The binder covered a patch of its target, a polyketide cyclase/dehydrase from Bacteroidota, where the side of a helix lay next to loops rich in proline, valine and leucine. The surface was largely nonpolar, with glutamine and aspartate among its polar groups. Every structure and outcome described here came from computational prediction, and none was measured.

Target sequence: MKKLIQTTHTLQAPPHKVWAAISQATGVHDWLPVITACRVEDNQRICSTAQGEMHETILRVDHDHHLFQYAIDQQPLLPVENFVGTMQVRPHGEHTLLLWDGEFTLPDESQFPMVKQALEDLYAAGAQGLERISQ

Starting design, a 72-residue helical minibinder: MKKEKELTARFLSAVFYHKVLLNPDMTEEEKEKEIEKFEKDFEEFFGPEIAKEQKEYNEKLYEEIKEKAKKQ

Modelled complex:
């Protein structure tokens, strides 16, 4: 069954700095605590965690609309398939509104409450990290 | 089915402990309360068998993140 998680975060940070941090090629480990290392080759992003590597394809980097979209091709963290994430930065006064969505297939639907909680917690932690480094 | 539950349990724990233990705005008492609530909810959802199995993993995870927090 296809699932959609949508989150919204207000960051006390300038939108252009938040967008720079998101669109940066190798910076995820600086703001997303479960990621210990990150590298980019062409449109491939490889992130390390304590549980193994995540392999991602960068689908869109839209500097005009501040939209970043990625597919997770391989990951050792959740029992989900066909994951596509979308991050969008919008101005909110001098601050930032961050929209962060995940769409995926969840073969075992009984896991949805906990998978949802894990992703919401992950995105909240990432939003905090982006706020911290985007001053 | 059990494998999927174990994956979810491990990732949820990893994200939760990172969120709580690395939060500079929480006192040690606040962290302790959040962890107690999380562990109760975790056992209620996953059952006592998975909760017992995850306990050793969570203790190791706790120590690893506490070391990371010292470097902050």
């Amino acid at each position: 069954m296809k699932k959609l998680i949508q989150t919204t975060h207000t960051l006390q940070a300038p939108p252009h700095k938040v967008w720079a941090a998101i669109s940066q090629a190798t910076g995820v480990h600086d703001w997303l605590p479960v990621i210990t290392a990150c590298r980019v080759e062409d449109n491939q992003r490889i992130c390390s965690t304590a549980q193994g590597e995540m392999h991602e394809t960068i689908l869109r980097v839209d500097h005009d609309h501040h939209l970043f979209q990625y597919a997770i091709d391989q990951q050792p963290l959740l029992p989900v398939e066909n994951f596509v994430g979308t991050m969008q930065v919008r101005p909110h006064g001098e601050h930032t509104l961050l929209l962060w969505d995940g769409e995926f297939t969840l073969p075992d639907e009984s896991q949805f409450p906990m998978v949802k909680q894990a992703l919401e917690d992950l995105y909240a932690a990432g939003a905090q990290g982006l706020e911290r480094i985007s001053q | 089915m059990k494998k999927e539950k174990e994956l979810t349990a491990r990732f949820l724990s990893a994200v939760f402990y990172h969120k709580v233990l690395l939060n500079p705005d929480m006192t040690e008492e606040e962290k302790e309360k959040e962890i107690e609530k999380f562990e109760k909810d975790f056992e209620e959802f996953f059952g006592p068998e998975i909760a017992k199995e995850q306990k050793e993993y969570n203790e190791k995870l706790y120590e690893e993140i506490k070391e990371k927090a010292k470097k902050q």

The binder's first helix supplied most of the starting interface. Its L7, F11, L12 and V15 formed a nonpolar stripe, while its K19 made a salt bridge with target D121. From the binder's second helix, F45 and F46 reached target M114. Each candidate was made from the current lead, initially this design, and compared with it.

## Tryptophan at position 11

For F11->W, the predicted outcome was a large loss of affinity. Binder F11, in the first helix, had rested among target L77, L78, A118 and L122, where loop meets helix. With tryptophan, the binder could not be placed reliably on the target. The larger indole may have been too bulky for this nonpolar recess.

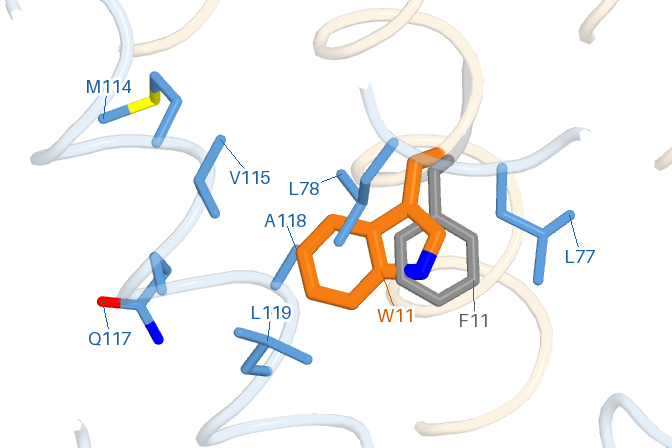
F11->W overlaid on the earlier pose, with the old side chain gray, the new one orange and target residues, including L77, L78 and A118, blue. In every panel, a dashed line is a polar contact in that particular model; only those that persist from model to model count as bonds in the text.

## Arginine at position 68

Against the current lead, the K68->R candidate ranked lower for predicted binding. Binder K68, in the third helix, had only grazed target P33, and arginine left the complex without a dependable arrangement. Since the positive charge was preserved, so faint a contact did not explain the loss.

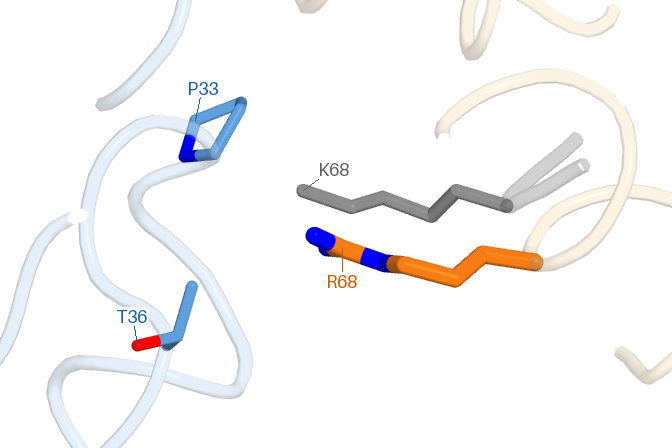
K68->R beside target P33 and T36.

## Leucine at position 11

With F11->L, the binder's modelled hold on the target loosened greatly. The phenyl ring's contacts with target L77, L78, A118 and L122 gave way to an uncertain placement. Leucine is nonpolar but smaller and not flat, which suggested that hydrophobicity alone was insufficient here.

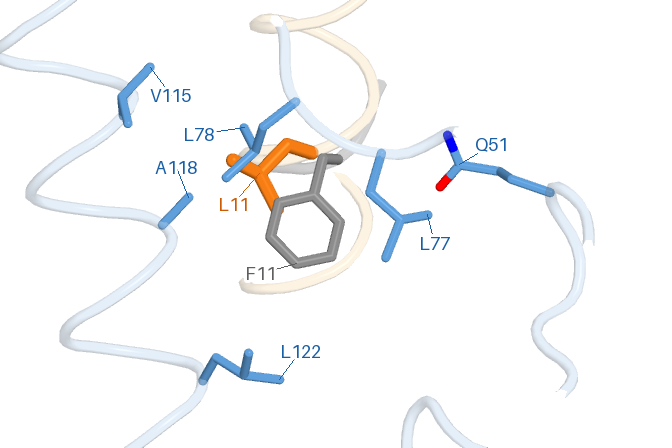
F11->L overlaid on the earlier pose, near target L77, L78, A118 and L122.

## Tryptophan at position 46

The consequence of F46->W was that predicted binding held about level. Binder F46, in the second helix, had leaned on target M114, whereas tryptophan found no consistent partner and the binder sat differently. That shift made the value of the original contact hard to judge. The mutation was not kept.

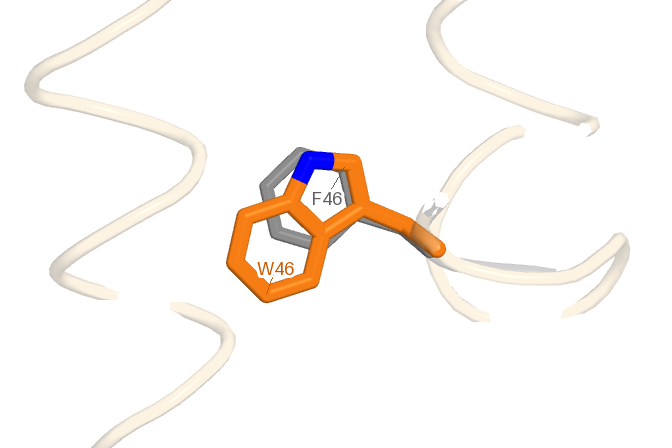
F46->W with the old binder overlaid on the new pose and no target residue close enough to draw.

## Tyrosine at position 11

For F11->Y, the direction of predicted binding was steeply downward, and no trustworthy pose emerged. Tyrosine adds only a hydroxyl to the ring that had lain against target L77, L78, A118 and L122. That group probably lacked either room or a hydrogen-bond partner among these nonpolar side chains.

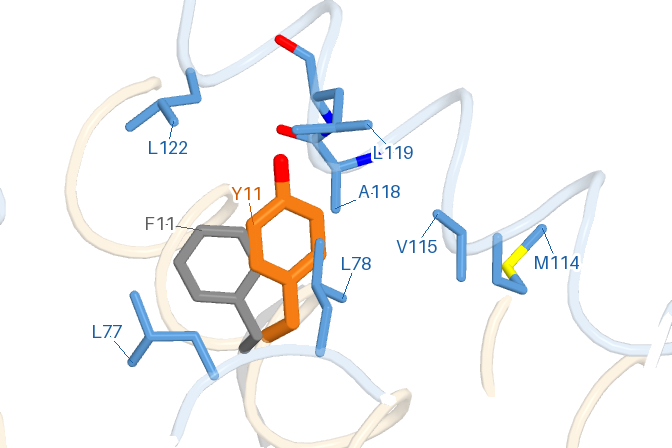
F11->Y on the earlier pose, amid target L77, L78, A118 and L122.

## Glutamate at position 15

The computed outcome of V15->E was a large loss of affinity. Binder V15, one helical turn beyond F11, had touched target D121 and L122, and with glutamate the binding geometry became uncertain. A longer, negatively charged side chain would plausibly be unwelcome beside both an aspartate and a leucine.

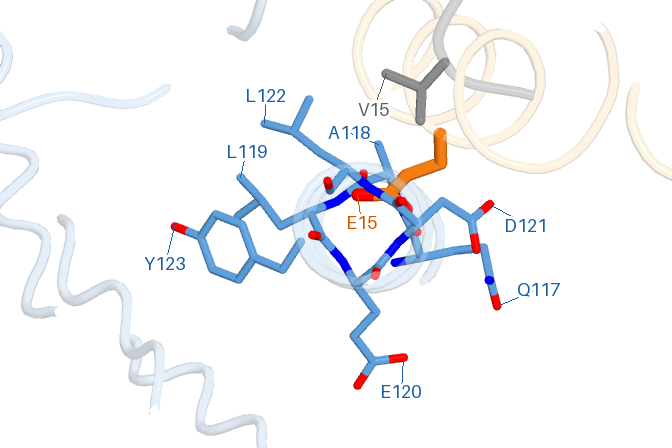
V15->E on the earlier pose, beside target A118, E120, D121 and L122.

## Phenylalanine at position 15

Compared with the current lead, V15->F ranked far lower for predicted binding. No well-defined interface replaced valine's contacts with target D121 and L122. Because a nonpolar ring fared badly just as a charged group had, excess size close to the target helix was a likely common cause.

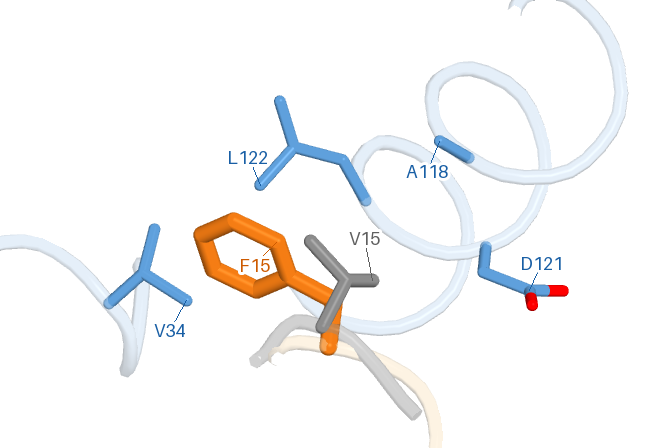
V15->F on the earlier pose, near target V34, A118, D121 and L122.

## Arginine at position 11

With F11->R, the binder's expected grip slackened severely, and its position on the target was unresolved. Where phenylalanine had met target L77, L78, A118 and L122, arginine offered a flexible chain with a charged tip. Burying that charge among hydrocarbon groups would probably be costly.

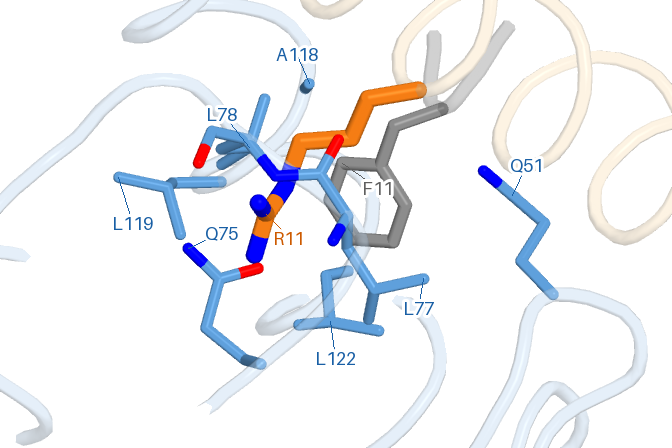
F11->R on the earlier pose, among target Q51, L77, L78 and L122.

## Valine at position 11

As a result of F11->V, modelled binding worsened greatly. The candidate had no convincing docked arrangement. Valine is short and branches close to the backbone, so it probably could not bridge target L77 and L78 in the loop and A118 and L122 in the helix, as phenylalanine had.

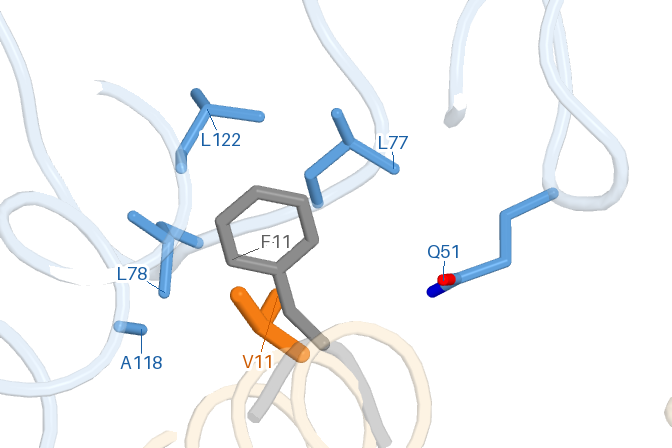
V11 from F11->V on the earlier pose, facing target L77, L78, A118 and L122.

## Methionine at position 11

F11->M sent predicted binding sharply downward. Methionine often adapts to nonpolar cavities, yet here it yielded no reliable pose in place of the ring's packing against the target leucines and A118. Taken together, the substitutions at this position implied a need for phenylalanine's particular size, flatness and lack of polarity.

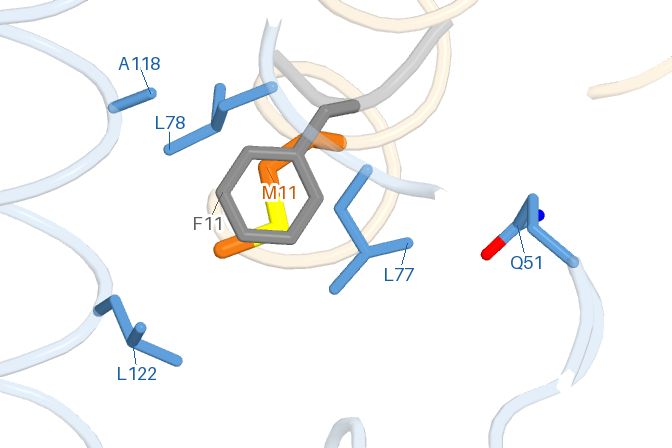
F11->M near target Q51, L77, L78, A118 and L122.

## Isoleucine at position 7

For L7->I, the prediction was a large drop in affinity. Binder L7, early in the first helix, had lain against target L78 and P79, but its isomer left the binder's placement in doubt. Moving the branch nearer the backbone may have disturbed the helix or its fit to the loop. The starting design remained the current lead.

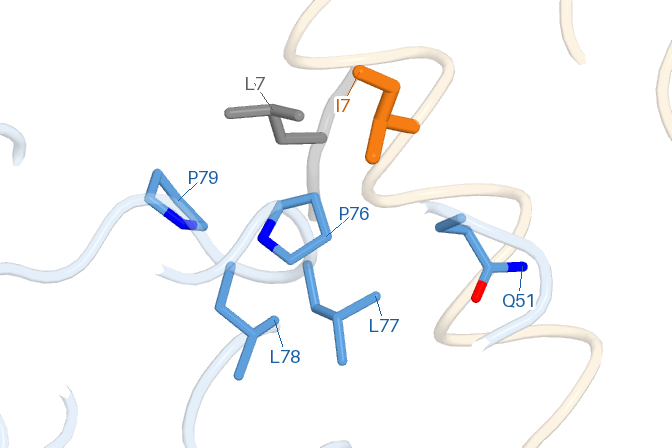
L7->I beside target Q51 and the loop from P76 to P79.

## Asparagine at position 7

Set against the current lead, L7->N ranked far higher for predicted binding. Instead of leucine's partners, target L78 and P79, asparagine met target Q51, a fellow polar amide.

Contacts changed along the helix. Binder T8 exchanged its hydrogen bond to target Q111 for one to the backbone of target L77, binder V15 reached target V34, and binder K19 reached target A124. Meanwhile, binder E4 left target P79 and binder F11 left target A118. A small polar residue may have let the helix settle in a way that neither leucine nor isoleucine allowed. This candidate became the current lead.

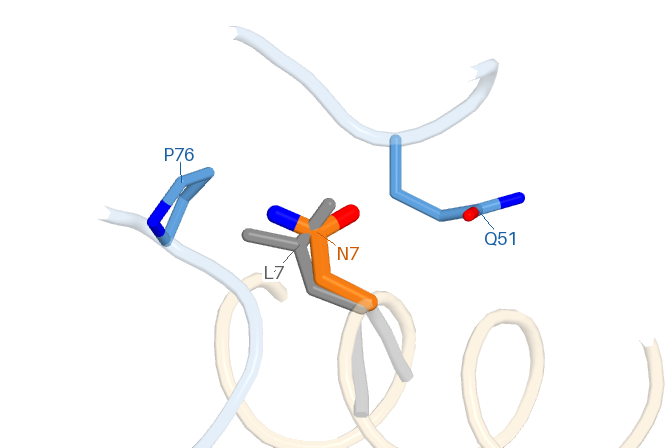
L7->N near target Q51 and P76, with the old binder overlaid on the new pose.

## Aspartate at position 23

With N23->D, the binder's modelled hold was essentially unchanged. In the loop after the binder's first helix, both asparagine and aspartate rested against target Q128. Their similar shapes apparently preserved the contact regardless of charge, and the current lead kept N23.

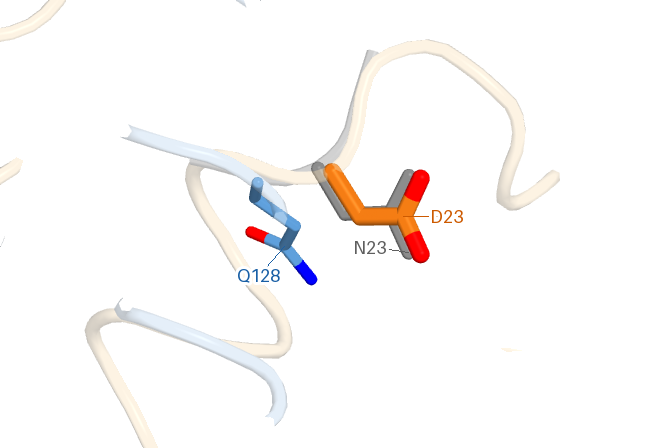
N23->D beside target Q128.

## Valine at position 41

Following D41->V, predicted binding stayed about the same. This position in the binder's second helix only brushed target Q117 with either side chain, so its chemistry probably mattered little to the interface. Binder F11 gained a contact with target Q51 without evident benefit, and the mutation was not carried forward.

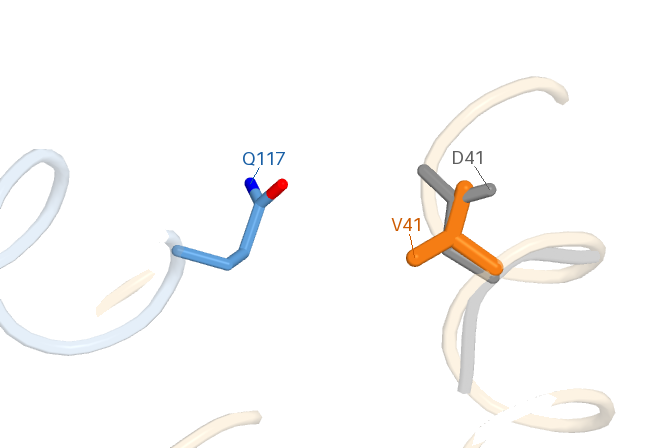
D41->V beside target Q117.

## Alanine at position 15

For V15->A, the direction of predicted binding was upward. Alanine retained valine's contacts with target D121 and L122 while giving up target V34. Elsewhere, binder F16 came against target D121, and binder Y57, in the third helix, formed a hydrogen bond with target Q51.

Alanine favors helices, and its small methyl group may have allowed a closer approach. That reading also fitted the losses with the larger glutamate and phenylalanine, although those were made in the starting design. The candidate, carrying N7 and A15, became the current lead.

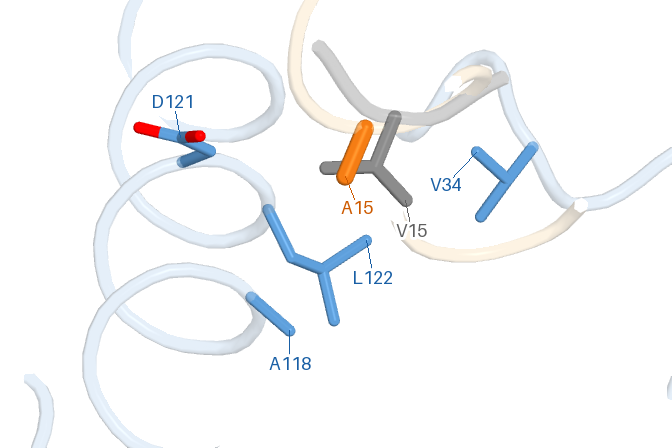
V15->A among target V34, A118, D121 and L122.

## Methionine at position 45

The predicted result of F45->M was a large loss of affinity. From the second helix, binder F45 had covered target P113, M114 and Q117, whereas methionine made no lasting contact. Binder F11 regained target A118, but binder L12, F16 and N23 lost target M114, D121 and Q128, respectively. The broad, rigid ring seemed to brace the wider interface, and it was retained.

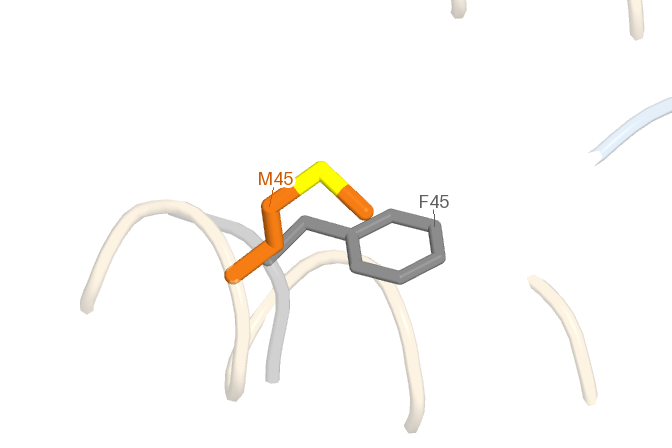
F45->M with the old binder overlaid on the new pose and no target residue within drawing range.

## Valine at position 12

Beside the current lead, L12->V ranked about equally for predicted binding. In the binder's first helix, the shorter side chain kept target M114 but no longer reached target A118. Binder L22 gained packing against target P33 and binder K68 a hydrogen bond to that proline's backbone, while binder Y57 lost its bond to target Q51. These changes may have offset one another, and L12 stayed.

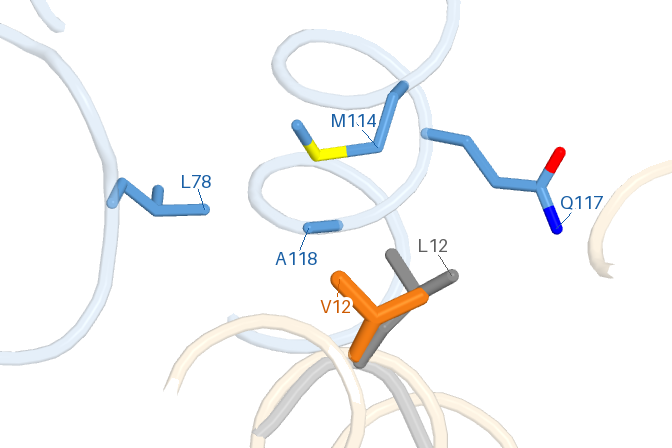
L12->V near target L78, M114, Q117 and A118.

## Asparagine at position 1

With M1->N, the binder's computed hold weakened greatly. Methionine at the binder's amino terminus had made no persistent target contact, and asparagine only skimmed target R132. Binder N7, L12 and F45 nevertheless lost their respective contacts with target Q51, M114 and P113. The local contacts did not explain this wider disturbance, and the mutation was dropped.

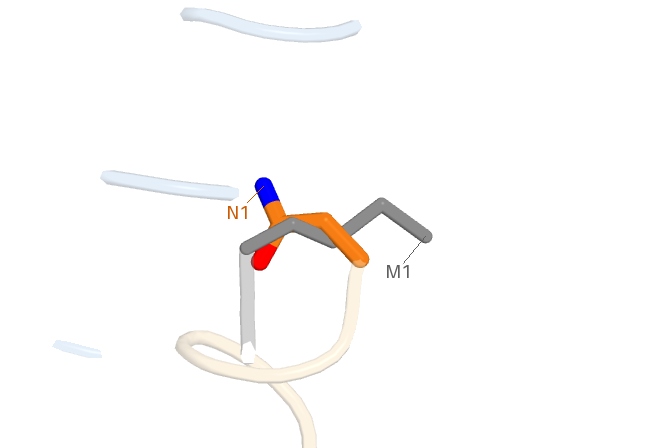
M1->N with the old binder overlaid on the new pose and no target residue near enough to show.

## The resulting design and the target's preferences

The best design overall was L7->N + V15->A, which ranked far above the starting design for predicted binding and had a confidently modelled interface.

Final sequence: MKKEKENTARFLSAAFYHKVLLNPDMTEEEKEKEIEKFEKDFEEFFGPEIAKEQKEYNEKLYEEIKEKAKKQ

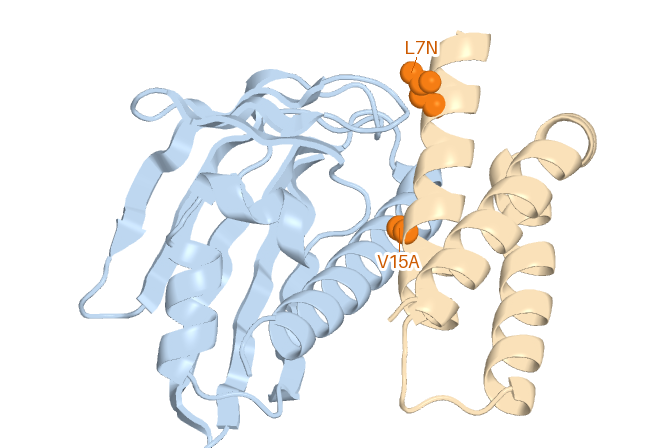
The whole final complex, with the target pale blue, the binder pale orange and the side chains from L7->N + V15->A as orange spheres.

The predictions favored a binder helix with phenylalanine at position 11, seated among target V34, L77, L78 and L122, supported by another phenylalanine at 45 over target P113, M114 and Q117. They preferred a small alanine at binder position 15, facing target D121 and L122, and a compact polar asparagine at 7, beside target Q51. Around this core, the modelled interface included hydrogen bonds from binder T8 to the backbone of target L77 and from binder Y57 to target Q51, along with the salt bridge between binder K19 and target D121.

Binder positions 12, 23, 41 and 46 each tolerated the one replacement tried, although the change at 46 altered the pose. The predictions disfavored every tested substitute for binder F11, bulky or acidic side chains at 15, isoleucine at 7 and methionine at 45. They also went against asparagine at 1 and arginine at 68, so a position with little or no target contact was not necessarily free to change.